# Fitting a nanobody to a bacterial methyltransferase

How can a binder satisfy a surface where acidic, basic and nonpolar side chains lie close together? This site on a bacterial class I SAM-dependent methyltransferase spans helix, strand and loop, and a charge that suits one neighbor may repel the next. All structures and outcomes here come from computer prediction, and real binding may differ.

Target sequence, possibly one domain of the protein: MSVIFDLQRMPLPDQSIDMVICNHVLEHVEDDRIAMAEILRVLKPGAAALLQAPIAAHEAETIEDPSVTDPAEREQRFGQDDHVRLYGQDYASRLRNAGFDLDCVKWTEQPELFGGAPERYGLNPEEILFLGKKPREAV

Starting nanobody: QVQLVESGGGLVQVGGSLRLSCVVSGSISKLDDMGWYRQAPGKRREMVADIYNRGSTQYAGSVKGRFTISRDNAKKTSYLQMNNVKPEDTGVYYCRLDDYKVYWGQGTQVTVSS

Folding the sequences together gives this model.
Amino acid sequence: MSVIFDLQRMPLPDQSIDMVICNHVLEHVEDDRIAMAEILRVLKPGAAALLQAPIAAHEAETIEDPSVTDPAEREQRFGQDDHVRLYGQDYASRLRNAGFDLDCVKWTEQPELFGGAPERYGLNPEEILFLGKKPREAV
Amino acid sequence: QVQLVESGGGLVQVGGSLRLSCVVSGSISKLDDMGWYRQAPGKRREMVADIYNRGSTQYAGSVKGRFTISRDNAKKTSYLQMNNVKPEDTGVYYCRLDDYKVYWGQGTQVTVSS
Repeated sequence: MSVIFDLQRMPLPDQSIDMVICNHVLEHVEDDRIAMAEILRVLKPGAAALLQAPIAAHEAETIEDPSVTDPAEREQRFGQDDHVRLYGQDYASRLRNAGFDLDCVKWTEQPELFGGAPERYGLNPEEILFLGKKPREAV
Repeated sequence: QVQLVESGGGLVQVGGSLRLSCVVSGSISKLDDMGWYRQAPGKRREMVADIYNRGSTQYAGSVKGRFTISRDNAKKTSYLQMNNVKPEDTGVYYCRLDDYKVYWGQGTQVTVSS
């Protein structure tokens, strides 16, 4: 993973980006709600972000504790020494609460997204994609 | 207020079949994602099956090919068809609804006997 900008404060204009790929990033970010708001800010209305993250099958709710800074404690609590949260089965709800119009689909049901070659993007055919769209202006 | 009510649990013989139902009642903006989870004695709660807002499904490896999740949005209901059940399928089965908030049912017991 390589991040040039602070995802919590991107130097990009409002409604300027046609697509964001934010795979396996949010579990590292100190405040994922701020990062999600920034992604939504820079997206054009109707544009999408791909928001994949590791999800713990056994956790009904996300575990996060910003006071934990010790790498060994992070690994014990979050599964990896540079993670600050372990997303649970509430991940989709968190994305929707942030304001995304979220579709959870298999890539095989959306072949036009990746030209039919998901392995070029490291995607498993069985994987559910978290495709978050910025809502268009609502009536 | 939103309530989830599971039904259809009970005793089933190894190799048998059982169908669980979960009815959503109350005011809800959307029926986005629905799922079934289970908890065996002394174990953590685990995902069994999810069915997403556009109809895609995902299953735990231990149940793939044996269990089928489905939904009827007009009836605000999800179903879990359990075929060829095994002793390790014993546990309390919970319905989940994911919208802007995650809702859980109170659970229904499934016991697989030999």

Numbering runs sequentially along each chain, without an antibody scheme. Replacements are always in the binder, and each design is built from and compared with the best design so far.

## The target's helix and the binder's CDR loops

What does D50N do in CDR2?

Prediction: It is favored by the calculation and carried forward. Binder D50 only grazes target Q89, whereas N50 hydrogen-bonds to it, plausibly because an amide can donate as well as accept. Elsewhere, binder K30 gains a salt bridge to target D101, and binder N53 and R96 gain hydrogen bonds to the target backbone.

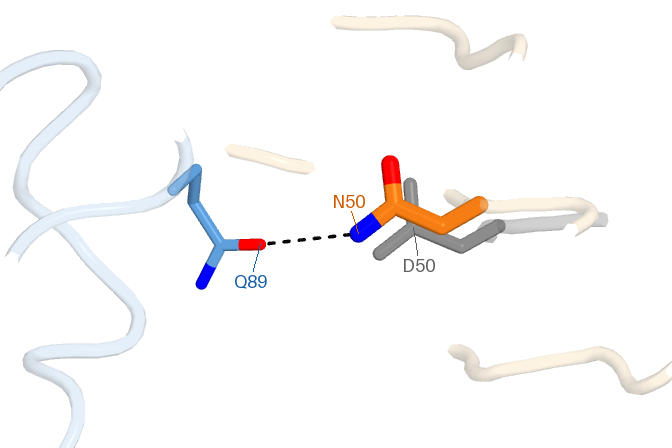
D50N beside target Q89, with the old side chain gray, the new one orange and target residues blue. Each close-up shows one of several predicted models, with close polar atoms joined by dashes; the text goes by what most predictions agree on, which may be fewer bonds.

How does D33L fare in CDR1?

Prediction: It underperforms in silico. Binder D33 forms a salt bridge with R96 on the target's helix, while leucine merely brushes target Q89. Binder N53 also loses its hydrogen bonds to target L102, D103 and C104, suggesting that D33 helps position CDR2.

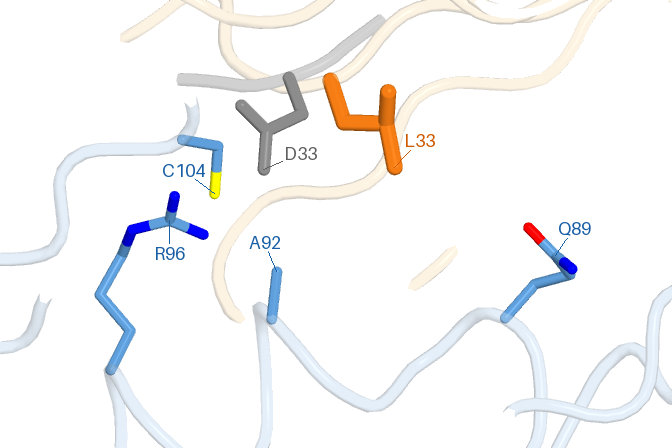
D33L with target Q89, A92, R96 and C104.

What follows from Y52M+R96E+D99Y, spanning CDR2 and CDR3?

Prediction: The set is predicted to destabilize the complex greatly, and no reliable pose emerges. Beforehand, binder Y52 rests on target C104 and I128, binder R96 hydrogen-bonds to the backbone of target A60 and Q89, and the backbone of binder D99 bonds to target S93. Reversing a charge near target D90 could be costly, but no replacement can be blamed alone.

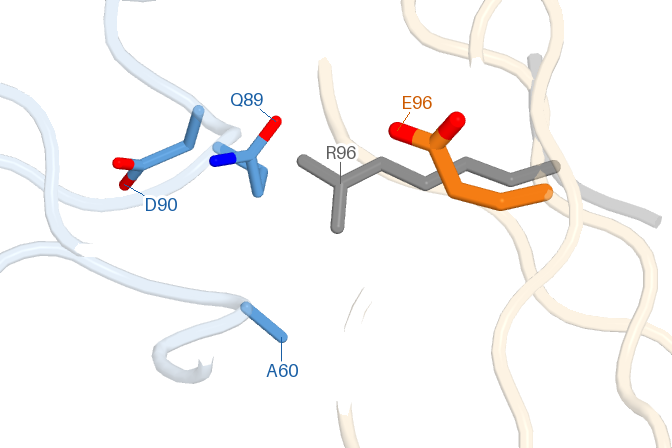
R96E with target A60, Q89 and D90.

## Along the target's strand and helix

What happens with S56Y in CDR2?

Prediction: The calculation strongly disfavors it and cannot place the binder with confidence. Binder S56 lies against target V105 and hydrogen-bonds to target E109 and the K106 backbone. A tyrosine ring is probably too large for this space.

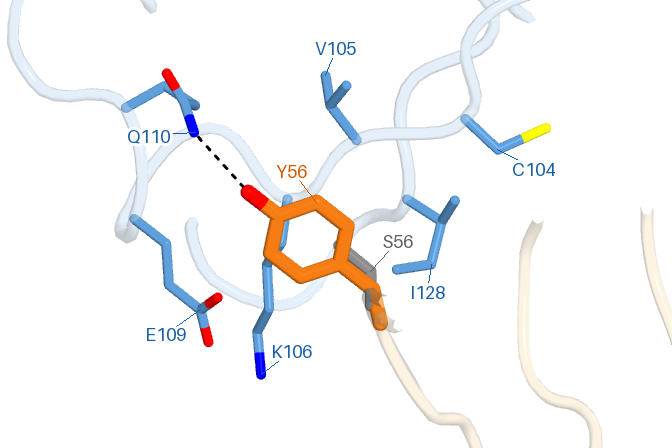
S56Y with target C104, V105, K106, E109, Q110 and I128.

How does D32Y compare in CDR1?

Prediction: It performs about equally in silico and is not kept. Tyrosine still leans on target R96 but gives up the aspartate's salt bridge, and the link between binder K30 and target D101 also goes. Neither charge pair appears essential.

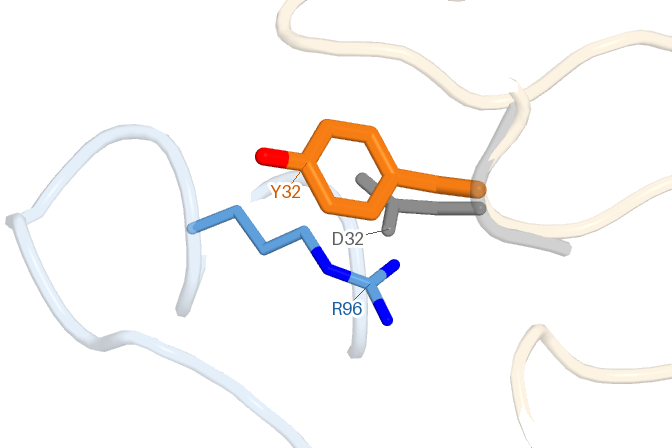
D32Y beside target R96.

What comes of N53D+S56V+Q58L, all in CDR2?

Prediction: The combination is predicted to stabilize the complex and becomes the best design so far. Binder position 53 trades hydrogen bonds along target L102 to C104 for a salt bridge with target R96, which binder D32 no longer makes. V56 gives up the serine's hydrogen bonds and nestles against target K106, while L58 loses the glutamine's contact with target I128.

Meanwhile, binder R54, already paired with target D103, now also engages target D101 and the L102 backbone. Improved charge matching may explain the gain, though this design cannot apportion the credit.

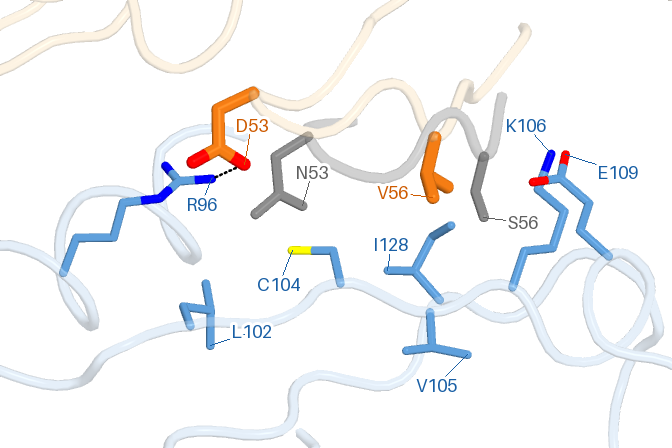
S56V and N53D with target R96, L102, C104, V105, K106, E109 and I128.

How does the same loop respond to Y52R+D53L+V56W?

Prediction: This design badly underperforms in silico, with no dependable pose. It removes the ring of binder Y52 from target A92, C104 and I128, takes away the acid facing target R96, and adds bulk beside target K106. Any of these could be responsible, although tryptophan recalls the tyrosine tried at 56.

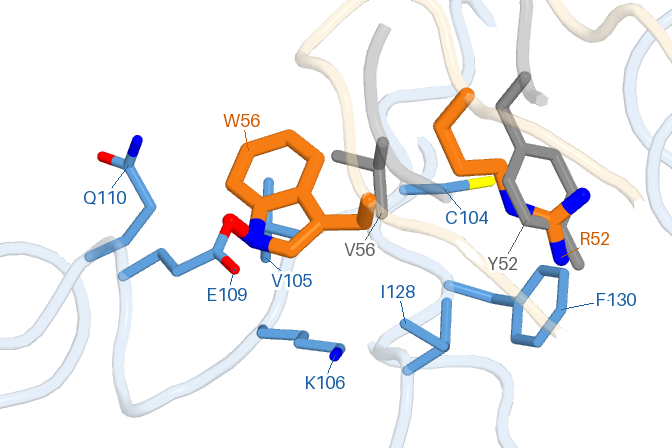
V56W and Y52R with target C104, V105, K106, E109, Q110, I128 and F130.

## CDR3 and the target's helix

What is the effect of R54Y+D98G+Y100P, in CDR2 and CDR3?

Prediction: It is heavily disfavored by the calculation, and the binder's placement becomes uncertain. Tyrosine cannot reproduce the salt bridges of binder R54 to target D101 and D103, and glycine lacks the side chain with which binder D98 reaches target S93. Proline may also distort CDR3 beside target N97. These effects cannot be separated.

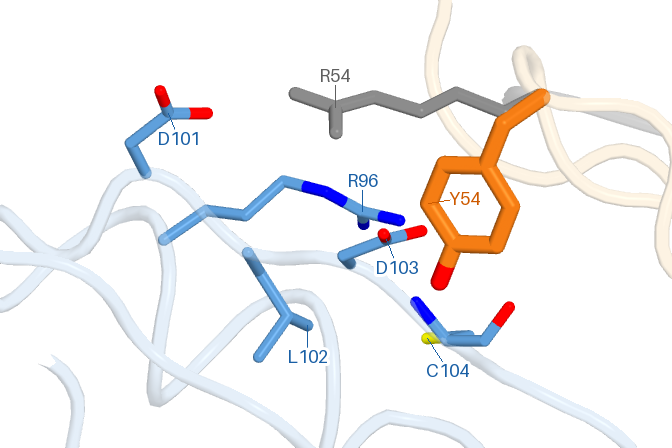
R54Y, laid onto the earlier design's pose, with target R96, D101, L102, D103 and C104.

And Y100G on its own?

Prediction: It outperforms the best design so far in silico and is carried forward. Binder Y100 presses on target N97 and bonds to it through its backbone, whereas glycine only skims target S93 and N97. The contacts do not explain the gain; perhaps the loop settles more easily without the ring.

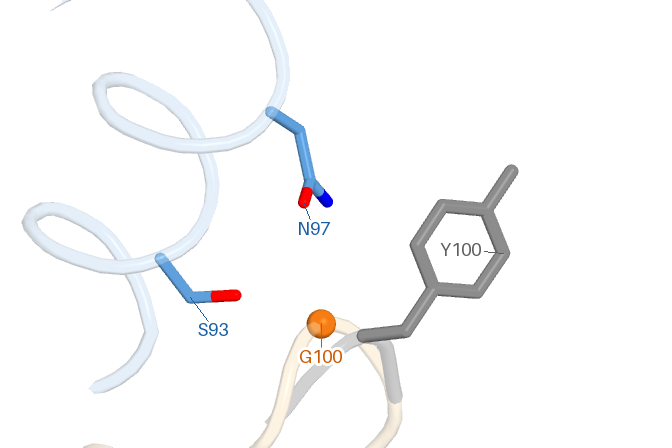
Y100G with target S93 and N97.

## CDR1 and its neighbors

What does D33V do in CDR1?

Prediction: A large destabilization of the complex is predicted. Valine loses the salt bridge to target R96 and hardly reaches that residue or target A92. Binder R54 also parts from target D101, and framework residues E46 and M47 from target H58, despite some new packing by binder V56. As with leucine, the acid at 33 seems to support more than its own contact.

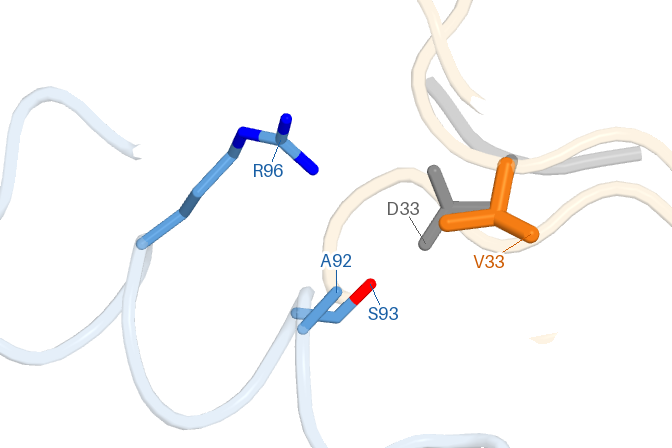
D33V with target A92, S93 and R96.

Where does L31G+R54K+V102L, touching each CDR, leave the design?

Prediction: The calculation is indifferent, and the set is not kept. Binder G31 adds a backbone hydrogen bond to target R96 where leucine had no steady contact. Binder L102 reaches target A60 as well as E61, but binder R96 loses its bond to A60. K54 preserves the arginine's links to target D101, D103 and the L102 backbone, suggesting that either base can serve.

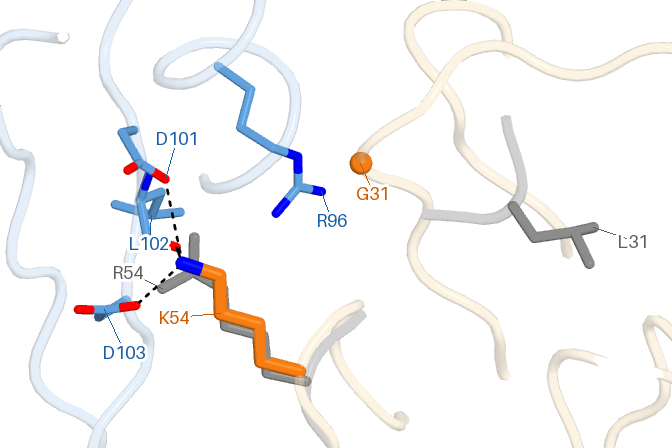
R54K and L31G with target R96, D101, L102 and D103.

What about K30R in CDR1?

Prediction: Stability is predicted to stay about the same, so K30 remains. The lysine now has no lasting target contact, and arginine just grazes target N97. This position seems peripheral.

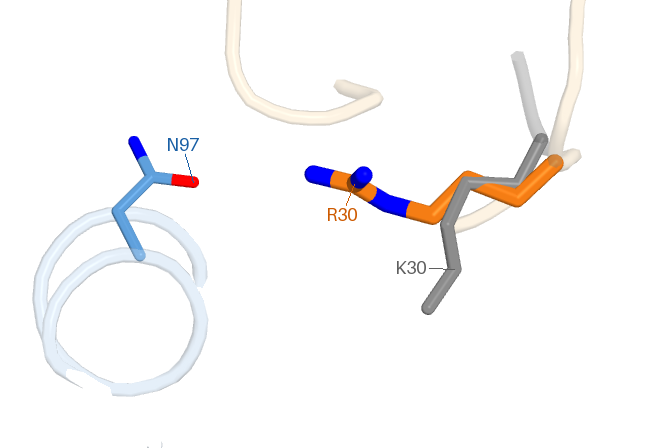
K30R beside target N97.

How does D32Q+R54F+R96L, spread across the CDRs, perform?

Prediction: It underperforms by a wide margin in silico. Binder Q32 hydrogen-bonds to target R96, which the aspartate only rested against. However, F54 exchanges salt bridges with target D101 and D103 for packing on target C104, and binder L96 loses the arginine's hold on target A60 and Q89. Removing the arginines is the likely cost, though their shares are unknown.

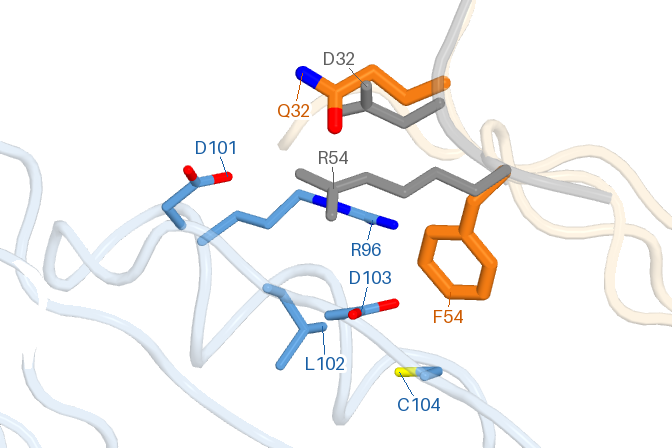
R54F and D32Q with target R96, D101, L102, D103 and C104.

## CDR2 and CDR3 across the site

What results from Y52F+V56A+V102M, in CDR2 and CDR3?

Prediction: The set is neither favored nor disfavored by the calculation, and is not adopted. Binder F52 covers target A92, C104 and I128 as tyrosine does, so the hydroxyl looks dispensable. Binder A56 sits more loosely than valine near target C104, and M102 only brushes target E61, where valine packed.

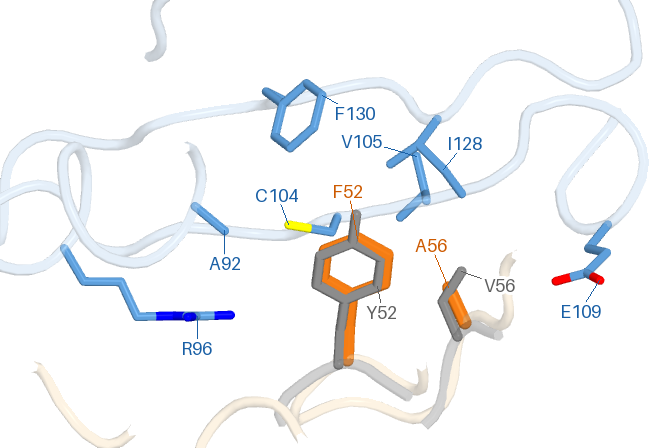
Y52F and V56A with target A92, R96, C104, V105, E109, I128 and F130.

What does D98N change in CDR3?

Prediction: It is predicted to destabilize the complex markedly. Asparagine keeps the hydrogen bond to target S93 and adds contact with target D90, while binder M47 loses its backbone bond to target H58. These shifts hardly account for so large a drop. The aspartate's charge may help organize CDR3, perhaps through nearby binder R96.

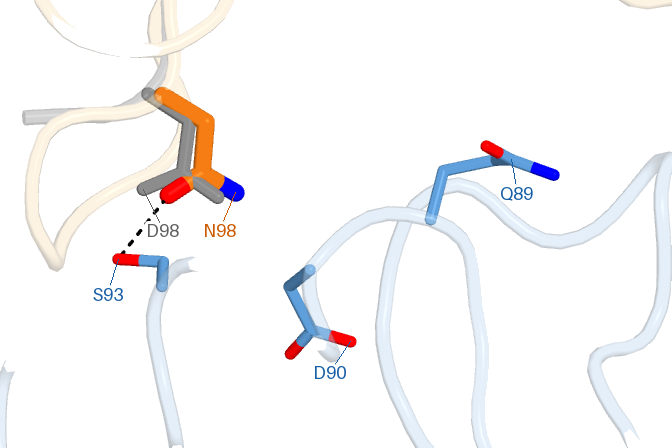
D98N with target Q89, D90 and S93.

How does Y52P+R54T+G100N fare across these loops?

Prediction: The calculation disfavors it sharply and finds no convincing pose. Proline removes the aromatic ring over target C104 and I128, and threonine offers no charge to target D101 and D103. Either seems a likelier cause than asparagine near target N97, but none is isolated.

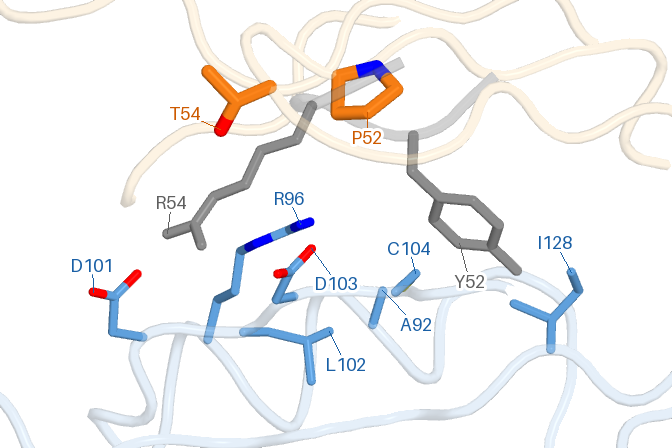
Y52P and R54T with target A92, R96, D101, L102, D103, C104 and I128.

What happens with G100S in CDR3?

Prediction: The two designs are roughly level in silico, and glycine stays. Serine hydrogen-bonds to target N97, which glycine scarcely reaches. The bond may simply replace one with water, and either small residue appears to fit.

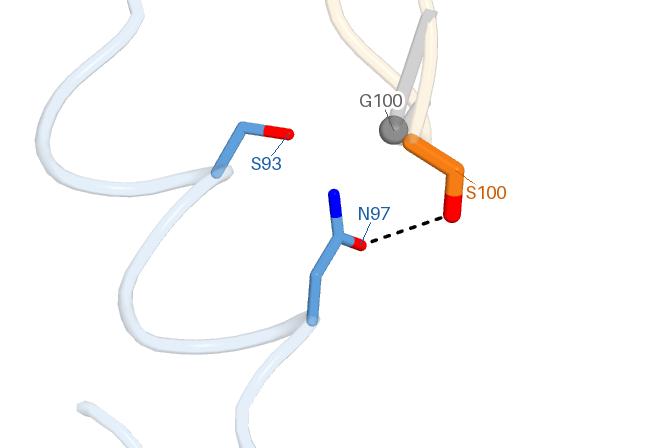
G100S with target S93 and N97.

What is the effect of D53S in CDR2?

Prediction: It is disfavored by the calculation. Serine loses the salt bridge and only faintly contacts target R96, and binder R54 loses its bond to the target L102 backbone. This suggests that D53 contributed to the earlier CDR2 gain.

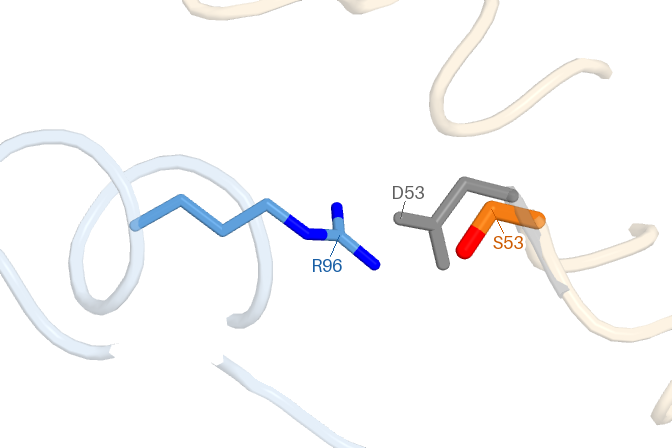
D53S beside target R96.

## What the target asks of a binder

The best design overall carries D50N+N53D+S56V+Q58L+Y100G. It far outperforms the starting nanobody in silico, with moderate confidence in its modelled interface.

Final sequence: QVQLVESGGGLVQVGGSLRLSCVVSGSISKLDDMGWYRQAPGKRREMVANIYDRGVTLYAGSVKGRFTISRDNAKKTSYLQMNNVKPEDTGVYYCRLDDGKVYWGQGTQVTVSS

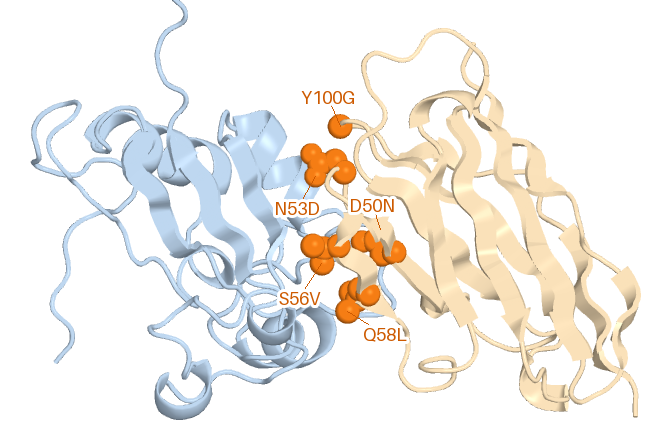
The final complex, with the target pale blue, the binder pale orange and side chains that differ from the start as orange spheres.

The predictions favor matched charges: aspartates at binder 33 and 53 facing target R96, and arginine or lysine at 54 facing target D101 and D103. Beside these, they favor an aromatic ring at 52 over target A92, C104 and I128, though the evidence for 52 and 54 comes from combined replacements.

They also favor asparagine over aspartate at binder 50, aspartate at 98 by target S93, and small side chains at 56 and 100. Binder R96 is probably worth keeping near target A60 and Q89, while the framework contacts target H58 to A60. Binder 30 and 32 appear more tolerant.

The changes to avoid, by these calculations, are nonpolar residues at binder 33, bulky rings at 56, and loss of charge at 53, 54 or 98.